# Computational refinement of a nanobody against the ribonuclease P protein component

## Starting design

The target was the ribonuclease P protein component from the Bacteroidota/Chlorobiota group, a protein that assists the RNA-based enzyme that trims precursor tRNAs. The binder was a nanobody of 125 residues. Both chains are numbered sequentially from their first residue.

Target sequence: MILRGKDNFTRIFSEARPVYGKQIDMRYIFFDDPAEGFKIAFIAGKKTGKAARRNRIKRLMREAYRLNRHNLEKSVAESGVGFHGALIARRSDTSYKTVEQDIIKLLDRAAKDPILAGAGQ

Starting nanobody sequence: QVQLQESGGGLVQAGGSLRLSCAASGRTSSINAMGWFRQAPGKEREFVATIFLRSGRAYYTDSVKGRFTISRDNAKNTVYLQMNSLKPDDTAVYYCAASQYGLSLFSLPDSYKYWGQGTQVTVSS

Predicted complex (target, then binder):
């Protein structure tokens, strides 16, 4: 499910812990209420390029996410928390292989977050 | 819009126990988690424990696991830190903290919007 809304984006950028890849960053927030759902956004700001370039990098991030999302989504579901996250491109002039390598590492880090690591069981 | 008030600090001998309380007032319905940090002289503020108010999920720093227990009483908008088997190294000012809406990392002070003024805990050897 796609994260939407200006207040949600403001919260992610002001309050969420940044996790850095080589060219993609991730930010996320957990919620005690699972009704907040699992939501993720794919963001490329205007400074990363023109609209076609931004749309391309967002498509690459979405595809890499779809292929590598299972462990994170399973971990969040098993922990019974809500999750809002964002994958944020710092550049648009990069290959799918580089995007996917970043996404794999970022999603693995999020799936192993201490909030998910069974301490709340 | 949320005020936090700690109580229960004091002087205790090593091996002893104390219970800290933190009462929340104001717009408490938006509080997602409440927890405790501590700061000893010459050290940075350190995470101790936090609890999600809805579920009761609790998280602890390793050095207090098995000795400290965080709990909540939602009817009183209060969280407690039961501190057992206290050691001189536990000496610090203990601060109550509360997060609004969500929590990104329970061990980081920046995850918490509201803070109390602190209560001194001193453990004599």
């Amino acid at each position: 499910m796609i994260l939407r809304g200006k207040d949600n984006f403001t919260r992610i950028f002001s309050e969420a812990r940044p996790v850095y890849g080589k060219q993609i960053d991730m930010r996320y927030i957990f919620f005690d209420d699972p009704a907040e759902g699992f939501k993720i956004a794919f963001i490329a700001g205007k400074k990363t390029g023109k609209a076609a370039r931004r749309n391309r990098i967002k498509r690459l991030m979405r595809e890499a996410y779809r292929l590598n999302r299972h462990n994170l989504e399973k971990s969040v579901a098993e922990s019974g928390v809500g999750f809002h996250g964002a994958l944020i491109a710092r550049r648009s002039d990069t290959s799918y292989k580089t995007v996917e390598q970043d996404i794999i590492k970022l999603l693995d880090r999020a799936a192993k977050d201490p909030i998910l690591a069974g301490a709340g069981q | 819009q949320v005020q936090l008030q700690e109580s229960g600090g004091g002087l205790v001998q090593a091996g002893g126990s104390l219970r800290l309380s933190c009462a929340a007032s104001g717009r408490t319905s938006s509080i997602n988690a409440m927890g405790w940090f501590r700061q000893a002289p010459g050290k940075e503020r350190e995470f101790v424990a936090t609890i999600f108010l809805r579920s009761g999920r609790a998280y602890y720093t390793d050095s207090v696991k098995g000795r400290f227990t965080i709990s909540r009483d939602n009817a009183k908008n209060t969280v407690y830190l039961q501190m057992n088997s206290l050691k001189p190294d536990d000496t610090a000012v203990y601060y109550c903290a509360a997060s609004q809406y969500g929590l990104s990392l329970f061990s980081l002070p920046d995850s918490y919007k509201y803070w109390g003024q602190g209560t001194q805990v001193t453990v004599s050897s």

The structures, contacts and rankings below all came from a prediction model; none was measured, and the effects on binding are best read as reasonable guesses.

In the starting model, the second and third binding loops (CDR2 and CDR3) did most of the work. In CDR2, the nanobody's Arg54 formed a salt bridge with target Asp33, Ser55 hydrogen-bonded to target Asp32, and Phe52 lay against Asp32. Arg57 paired with Asp32 and also reached the backbone of target Ser79 and Gly80, while Tyr59 lay over target Ile115 and Ala119. In CDR3, Leu103 joined target Phe30 through a backbone-to-backbone hydrogen bond and covered Ile115. Ser104 hydrogen-bonded to the backbone of target Glu15, and Phe106 covered Pro114 and Ile115. From CDR1, Asn32 hydrogen-bonded to the backbone of Asp32. The site thus combined an acidic patch, an exposed strand edge and a small greasy surface.

## 1. Arg57→Lys + Tyr101→Phe + Phe106→Pro

This candidate, with one change in CDR2 and two in CDR3, ranked better than the starting design and became the best design so far. Lys57 kept the hydrogen bonds to the backbone of target Ser79 and Gly80 but gave up the salt bridge with Asp32. Tyr101 had made only marginal contact with target Arg11 and Phe31; Phe101 rested against Glu15. Pro106 still covered Pro114 and Ile115. Nearby, the nanobody's Ser104 moved from Ala16 to Tyr28 and Phe30 and hydrogen-bonded to the backbone of Tyr28, while hydrogen bonds from Asn32 and Tyr59 disappeared. With contacts both won and lost, the predicted gain cannot be assigned to any single change.

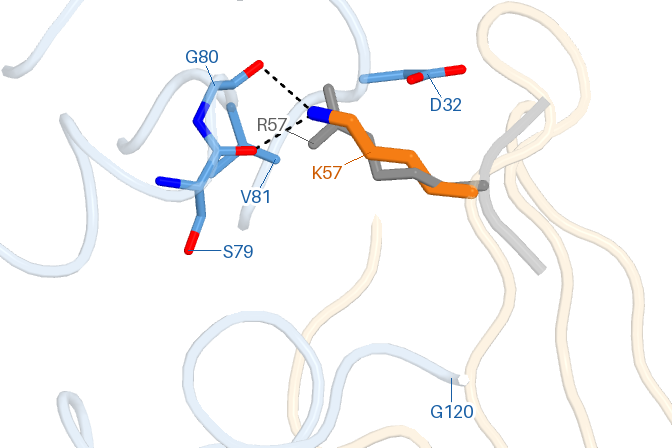
Close-up of Arg57→Lys, with the old side chain in gray, the new one in orange and target residues Asp32, Ser79, Gly80, Val81 and Gly120 in blue. Each close-up shows one of several predicted models, with close polar atoms joined by dashes; the text follows the consensus of the predictions, so the two can differ.

## 2. Pro106→Gly

Replacing Pro106 in CDR3 had a negative predicted effect, so the best design so far was unchanged. Pro106 had covered target Pro114 and Ile115, whereas Gly106 made only slight contact with Ile115. The neighboring residues shifted too: Ser104 left Tyr28 and Phe30 for Ala16, and the backbone hydrogen bond from Leu105 to target Asp113 was lost. A likely reason is that glycine has no side chain with which to cover this nonpolar surface.

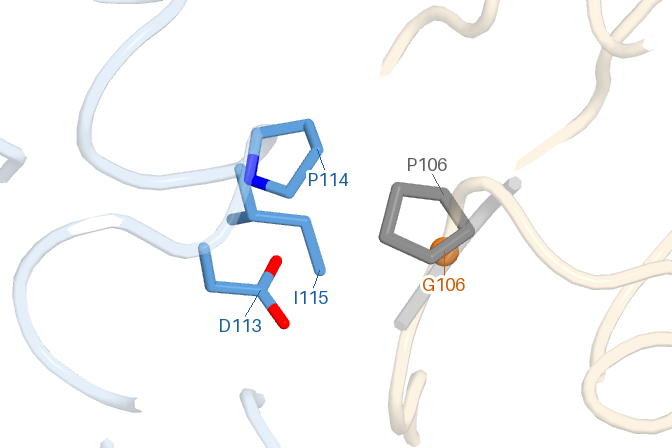
Close-up of Pro106→Gly, with target residues Asp113, Pro114 and Ile115.

## 3. Leu103→Met

This single change in the middle of CDR3 underperformed the best design so far in silico and was not kept. Leu103 had held target Phe30 through a backbone-to-backbone hydrogen bond while its side chain lay against Ile115. Met103 did both as well. The two residues are similar in size and both nonpolar, and the contacts do not explain the lower rank.

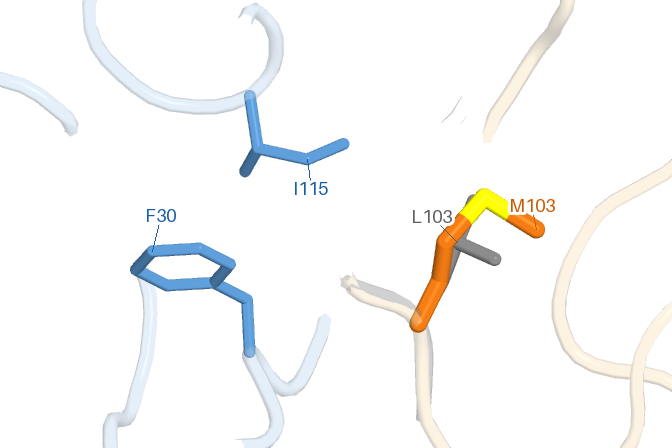
Close-up of Leu103→Met, with target residues Phe30 and Ile115.

## 4. Asn32→Leu + Pro106→Gly

Pairing a CDR1 change with glycine at position 106 ranked far worse than the best design so far, which stayed in place. Asn32 had been only at the margin of target Asp32, and Leu32 had no steady contact at all. Around Gly106 the losses matched those seen when that change was made alone: cover over Pro114, Ser104's contacts with Tyr28 and Phe30, and Leu105's hydrogen bond to Asp113. Glycine alone had given a smaller drop, so Leu32 probably added to the penalty, perhaps because a greasy side chain gains little beside a charged aspartate.

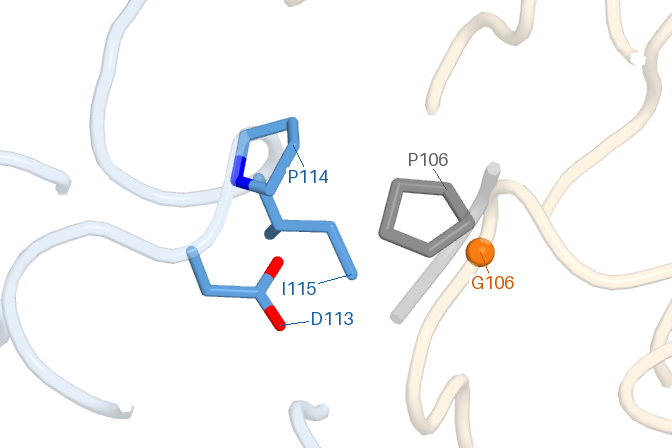
Close-up of Pro106→Gly, with target residues Asp113, Pro114 and Ile115.

## 5. Phe52→Tyr + Leu53→Arg + Arg54→Ile

Three consecutive changes in CDR2 had a large negative predicted effect, and the candidate was set aside. Before them, Phe52 lay against target Asp32 and Ile115, Leu53 sat at the edge of Asp32, and Arg54 formed a salt bridge with Asp33 as well as a backbone hydrogen bond to Asp32. The model could not place the altered nanobody reliably, so no new contacts can be described. One plausible contributor is the loss of positive charge at position 54, since isoleucine cannot pair with Asp33, but the three changes were not separated.

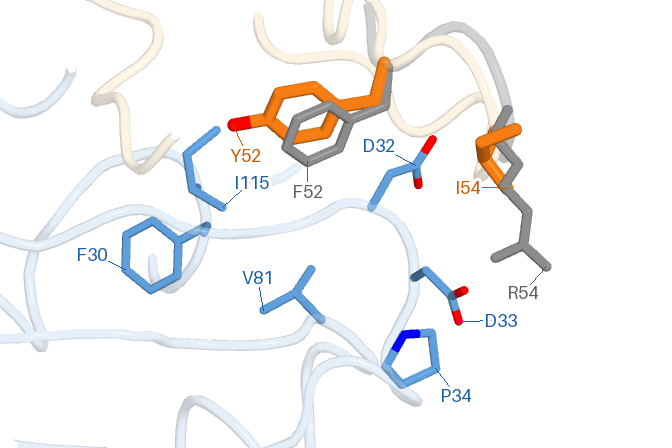
Close-up of Arg54→Ile and Phe52→Tyr, with the variant laid onto the earlier design's pose and target residues Phe30, Asp32, Asp33, Pro34, Val81 and Ile115.

## 6. Thr28→Ile + Leu103→Phe + Ser104→Pro

This candidate joined one CDR1 change to two in CDR3 and ranked far worse than the best design so far, which was retained. Thr28 had no steady contact with the target. Leu103 held Phe30 and Ile115, and Ser104 hydrogen-bonded to the backbone of target Tyr28 while touching Tyr28 and Phe30. Once again the variant's placement was too uncertain to read. Proline lacks the hydroxyl that serine used at Tyr28, which may have contributed, though the blame cannot be divided among the three.

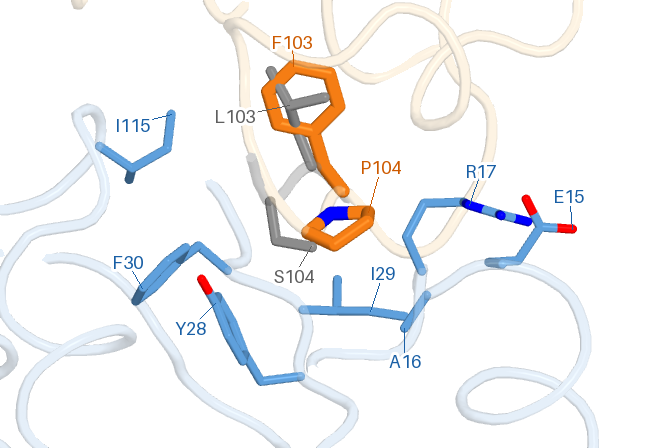
Close-up of Ser104→Pro and Leu103→Phe, with the variant laid onto the earlier design's pose and target residues Glu15, Ala16, Arg17, Tyr28, Ile29, Phe30 and Ile115.

## 7. Phe101→Leu + Leu105→Ile + Lys113→Thr

With all three changes in CDR3, this candidate strongly underperformed in silico and was not carried forward. Phe101 had rested against target Glu15, and Leu105 had touched Tyr28 while its backbone hydrogen-bonded to Asp113. Neither replacement kept a steady contact. Position 113 had none before or after. Ser104 also moved from Tyr28 and Phe30 to Ala16, and Pro106 lost its contact with Pro114. The broad loss of contact fits the poor rank, but does not show which change caused it.

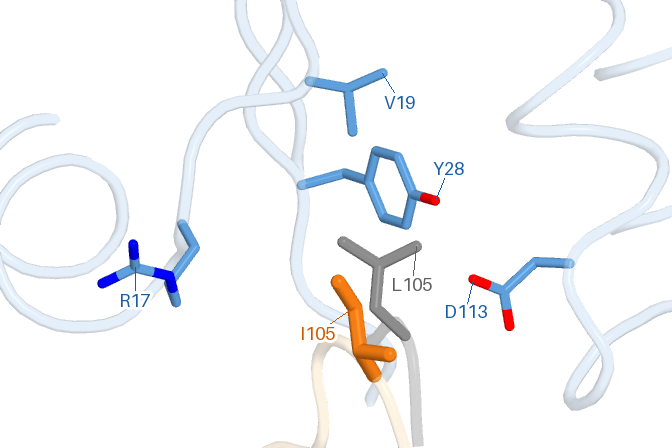
Close-up of Leu105→Ile, with target residues Arg17, Val19, Tyr28 and Asp113.

## 8. Tyr59→Gln

This CDR2 change left the predicted ranking essentially level, and the best design so far was kept. Tyr59 had spread over target Pro114, Ile115 and Ala119; Gln59 retained only Ile115. At the same time, the nanobody's Lys57 came to rest against Val81. That new contact may have offset the lost ones, which would suggest that the tyrosine ring was not essential here.

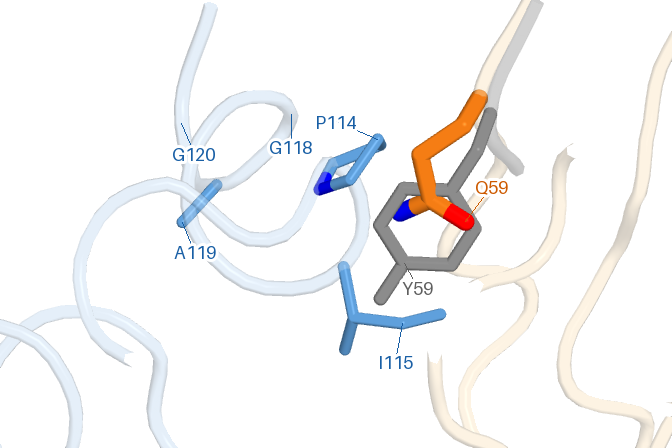
Close-up of Tyr59→Gln, with target residues Pro114, Ile115, Gly118, Ala119 and Gly120.

## 9. Leu53→Ser + Phe101→Ile + Ser111→Asn

One CDR2 change and two in CDR3 gave a candidate that ranked worse, leaving the best design so far as it was. Ser53, like Leu53, stayed at the margin of target Asp32. Ile101 touched Arg11 as well as Glu15, where Phe101 had met only Glu15. Asn111 hydrogen-bonded to the backbone of target Arg17, which Ser111 had merely approached. On paper these contacts were no poorer than before, so they do not account for the result.

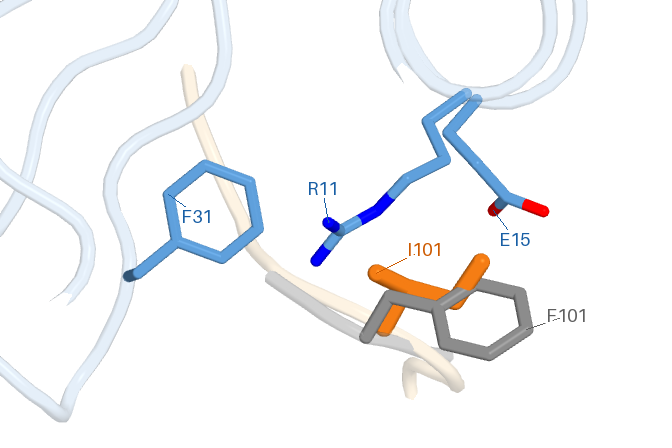
Close-up of Phe101→Ile, with target residues Arg11, Glu15 and Phe31.

## 10. Tyr59→Val

Valine at this CDR2 position outperformed the best design so far in silico and took its place. Tyr59 had touched target Pro114, Ile115 and Ala119; Val59 kept the first two and released Ala119. The nanobody's Lys57 then contacted Ile115 and hydrogen-bonded to its backbone, giving up its hydrogen bond to the backbone of Ser79. Because this was the only change, the predicted gain belongs to it. A small, nonpolar side chain probably suits Pro114 and Ile115 while leaving room for Lys57.

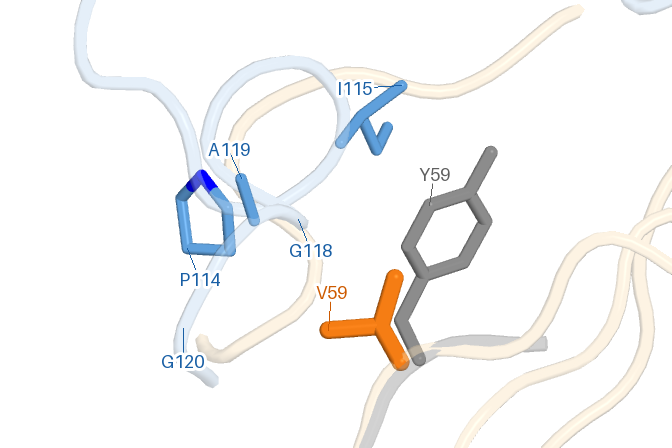
Close-up of Tyr59→Val, with target residues Pro114, Ile115, Gly118, Ala119 and Gly120.

## 11. Phe101→Asn + Ser104→Thr

This pair of CDR3 changes ranked far worse than the best design so far, which remained the reference. Phe101 had by then settled among target Arg11, Glu15, Ile29 and Phe31. Asn101 kept Arg11 and hydrogen-bonded to Glu15, but lost Ile29 and Phe31. Thr104 preserved the hydrogen bond to the backbone of Tyr28 but not the contact with Phe30. Leu105 also left Tyr28, while Leu53 gained a backbone hydrogen bond to Asp32. Small, polar asparagine probably replaces an aromatic ring poorly beside Ile29 and Phe31, though threonine's share is unknown.

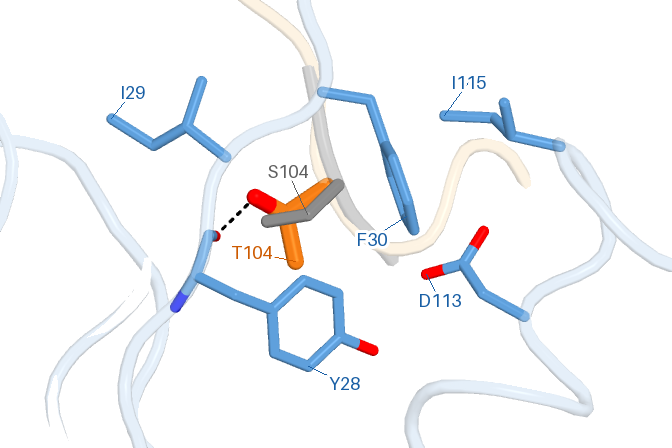
Close-up of Ser104→Thr, with target residues Tyr28, Ile29, Phe30, Asp113 and Ile115.

## 12. Leu103→Phe

Tested alone, phenylalanine at this CDR3 position had a large negative predicted effect, and leucine was retained. Phe103 kept both the backbone-to-backbone hydrogen bond with target Phe30 and the contact with Ile115. The only listed loss was the touch between the nanobody's Lys57 and Ile115. That seems too small to explain the drop; the larger ring may fit less easily, but the contacts do not prove it.

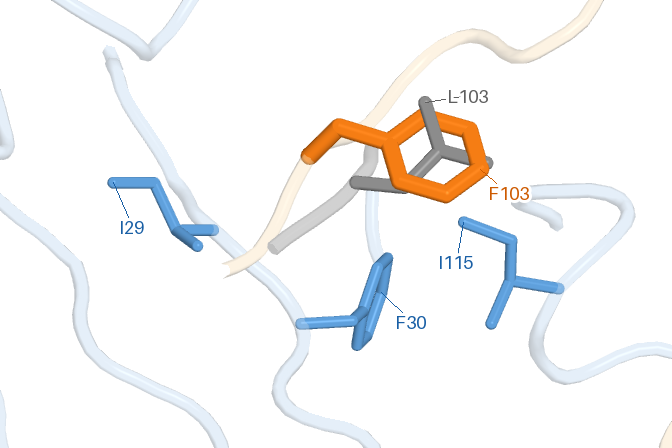
Close-up of Leu103→Phe, with target residues Ile29, Phe30 and Ile115.

## 13. Ser55→Gly + Ser104→Thr + Pro106→Val

Changing one CDR2 residue and two CDR3 residues together produced a far lower rank, so the candidate was dropped. Ser55 had hydrogen-bonded to target Asp32 through both its backbone and its side chain. Ser104 had held Tyr28 and Phe30, and Pro106 had covered Pro114 and Ile115. The model settled on no trustworthy arrangement for the variant. Glycine cannot supply the side-chain hydrogen bond to Asp32, which may be part of the reason, but the individual effects remain unresolved.

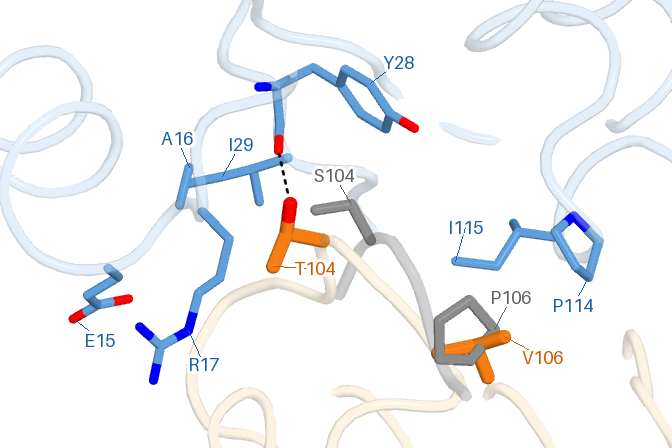
Close-up of Ser104→Thr and Pro106→Val, with target residues Glu15, Ala16, Arg17, Tyr28, Ile29, Pro114 and Ile115.

## 14. Asn32→Ser + Gln100→Arg

This combination of a CDR1 and a CDR3 change ranked better than the best design so far and replaced it. Ser32 stayed at the fringe of target Asp32, just as Asn32 had. Gln100 had made only passing contact with target Glu15, whereas Arg100 formed a salt bridge with it. Elsewhere on the nanobody, Phe52 gained contact with Phe30, and Leu53 gained a backbone hydrogen bond to Asp32. The new pairing of opposite charges is a plausible source of the predicted gain, although neither change was tested alone.

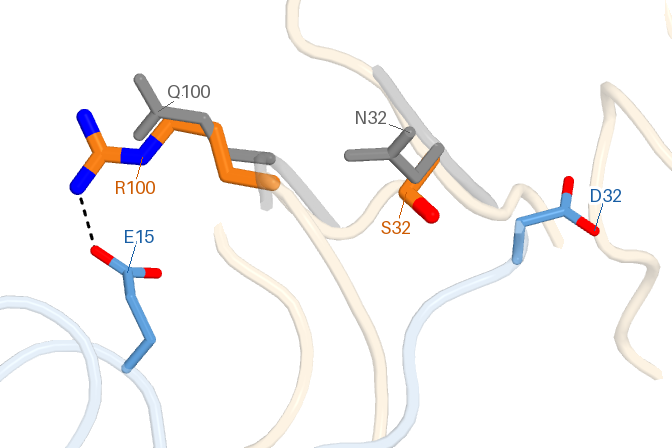
Close-up of Gln100→Arg and Asn32→Ser, with target residues Glu15 and Asp32.

## 15. Phe52→Ile + Ser55→Tyr + Ala58→Gly

Three CDR2 changes made this candidate rank far below the best design so far, which stood. Phe52 had touched target Phe30, Asp32 and Ile115, Ser55 had held Asp32 with two kinds of hydrogen bond, and Ala58 had sat at the edge of Gly118 and Ala119. No dependable pose emerged for the variant. Replacing small Ser55 with bulky tyrosine may have disturbed the close approach to Asp32, but the other two changes could also have mattered.

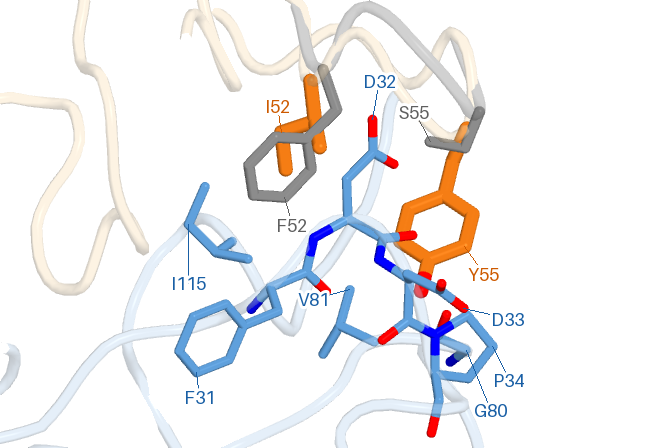
Close-up of Phe52→Ile and Ser55→Tyr, with the variant laid onto the earlier design's pose and target residues Phe31, Asp32, Asp33, Pro34, Gly80, Val81 and Ile115.

## 16. Arg54→Asp + Gly102→Arg

Reversing the charge at CDR2 position 54 while adding a large side chain in CDR3 had a strongly negative predicted effect, and neither change was adopted. Arg54 had hydrogen-bonded to target Asp32 and lain against both Asp32 and Asp33. Gly102 had skirted the strand residues Ile29, Phe30 and Phe31. The variant's pose could not be modelled with confidence. Asp54 would bring negative charge toward two target aspartates, a likely source of repulsion, though Arg102 may also have contributed.

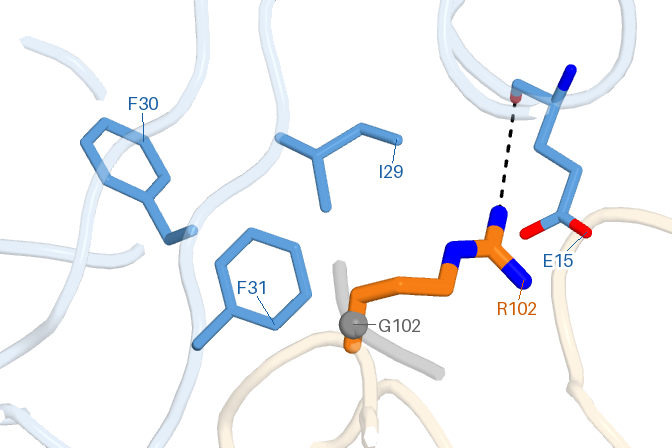
Close-up of Gly102→Arg, with target residues Glu15, Ile29, Phe30 and Phe31.

## 17. Lys57→Asn + Val59→Tyr + Arg100→Glu

Two CDR2 changes and one in CDR3 gave a candidate that underperformed in silico, so the best design so far held its place. Lys57 had touched target Val81 and Ile115 and hydrogen-bonded to the backbone of Ile115; Asn57 came only near Ser79. Tyr59 kept Ile115 and gained Gly118, but lost Pro114. Glu100 had no steady contact where Arg100 had paired with Glu15. Like charges at position 100 and Glu15 probably disfavor each other, but the three effects were not isolated.

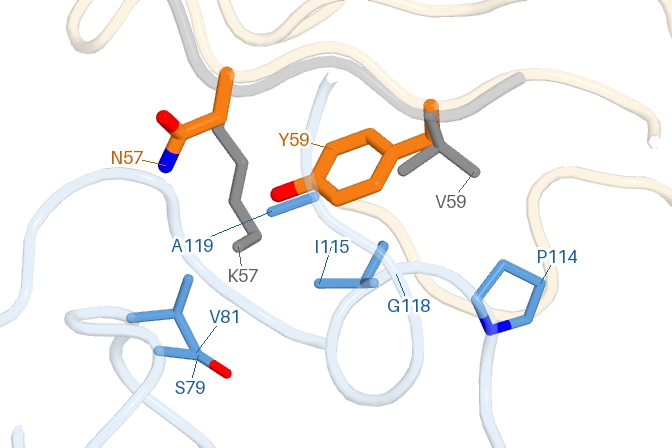
Close-up of Val59→Tyr and Lys57→Asn, with target residues Ser79, Val81, Pro114, Ile115, Gly118 and Ala119.

## 18. Arg54→Lys + Val59→Tyr + Pro106→Ile

This candidate, with two changes in CDR2 and one in CDR3, ranked worse and did not displace the best design so far. Lys54 kept a backbone hydrogen bond to target Asp32 and formed a salt bridge with Asp33, but lost the side-chain hydrogen bond to Asp32's backbone. Tyr59 and Ile106 still covered Pro114 and Ile115. The nanobody's Lys57, however, left Ile115 for the backbone of Ser79 and Gly80, and Phe52 lost Phe30. Larger Tyr59 may have displaced Lys57, but the contacts do not settle which change lowered the rank.

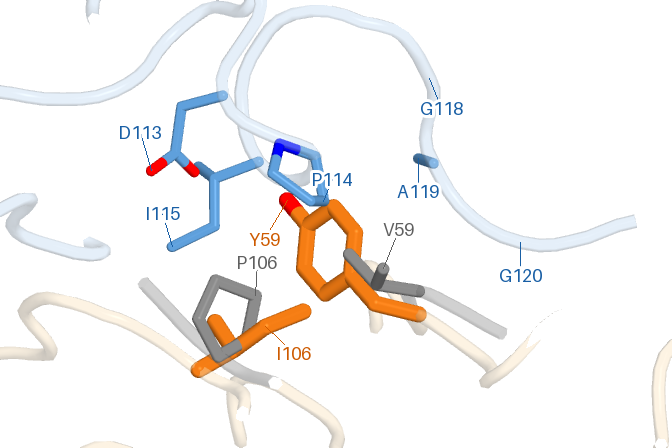
Close-up of Val59→Tyr and Pro106→Ile, with target residues Asp113, Pro114, Ile115, Gly118, Ala119 and Gly120.

## Overall best design

The overall best was the candidate from section 14, which carried Asn32→Ser, Arg57→Lys, Tyr59→Val, Gln100→Arg, Tyr101→Phe and Phe106→Pro relative to the start. It ranked far better than the starting design, and its computed interface was confident.

Final nanobody sequence: QVQLQESGGGLVQAGGSLRLSCAASGRTSSISAMGWFRQAPGKEREFVATIFLRSGKAVYTDSVKGRFTISRDNAKNTVYLQMNSLKPDDTAVYYCAASRFGLSLPSLPDSYKYWGQGTQVTVSS

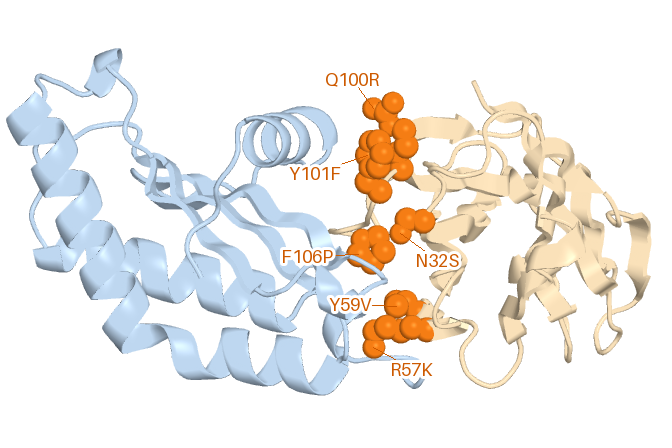
The whole final complex, with the target in pale blue, the binder in pale orange and the side chains that differ from the start shown as orange spheres.

## What this target wants from a binder

The predictions favor a nanobody that meets the target's acidic loop with CDR2 and its strand edge and nonpolar surface with CDR3. At Asp32 and Asp33, they favor Arg54 and small, hydrogen-bonding Ser55. Every set that altered either residue ranked lower, though always alongside other changes. The same caution applies to Phe52, whose aromatic side chain bridged Phe30, Asp32 and Ile115 in the final model.

Around Pro114 and Ile115, the clearest preference is for compact, nonpolar side chains. Val59 outranked tyrosine in a direct comparison, while glutamine merely matched tyrosine. Pro106 outranked glycine when tested alone; valine and isoleucine appeared there only in lower-ranking combinations. Lys57 worked well beside Val59, but its own contribution was never isolated.

Along the strand, Leu103 is the best-supported choice, since methionine and phenylalanine each ranked lower alone even though the main contacts survived. Ser104, which reaches the backbone of Tyr28, and Leu105, which meets Tyr28 and Asp113, also appear worth keeping, with less certainty. Near Glu15, the predictions favor positive Arg100 and aromatic Phe101, again from combined changes.

The main things to avoid are negative charge facing Asp32, Asp33 or Glu15, glycine at position 106, and a bulkier ring at position 103. A preserved contact was no guarantee of a good rank, so these preferences are best treated as hypotheses for testing at the bench.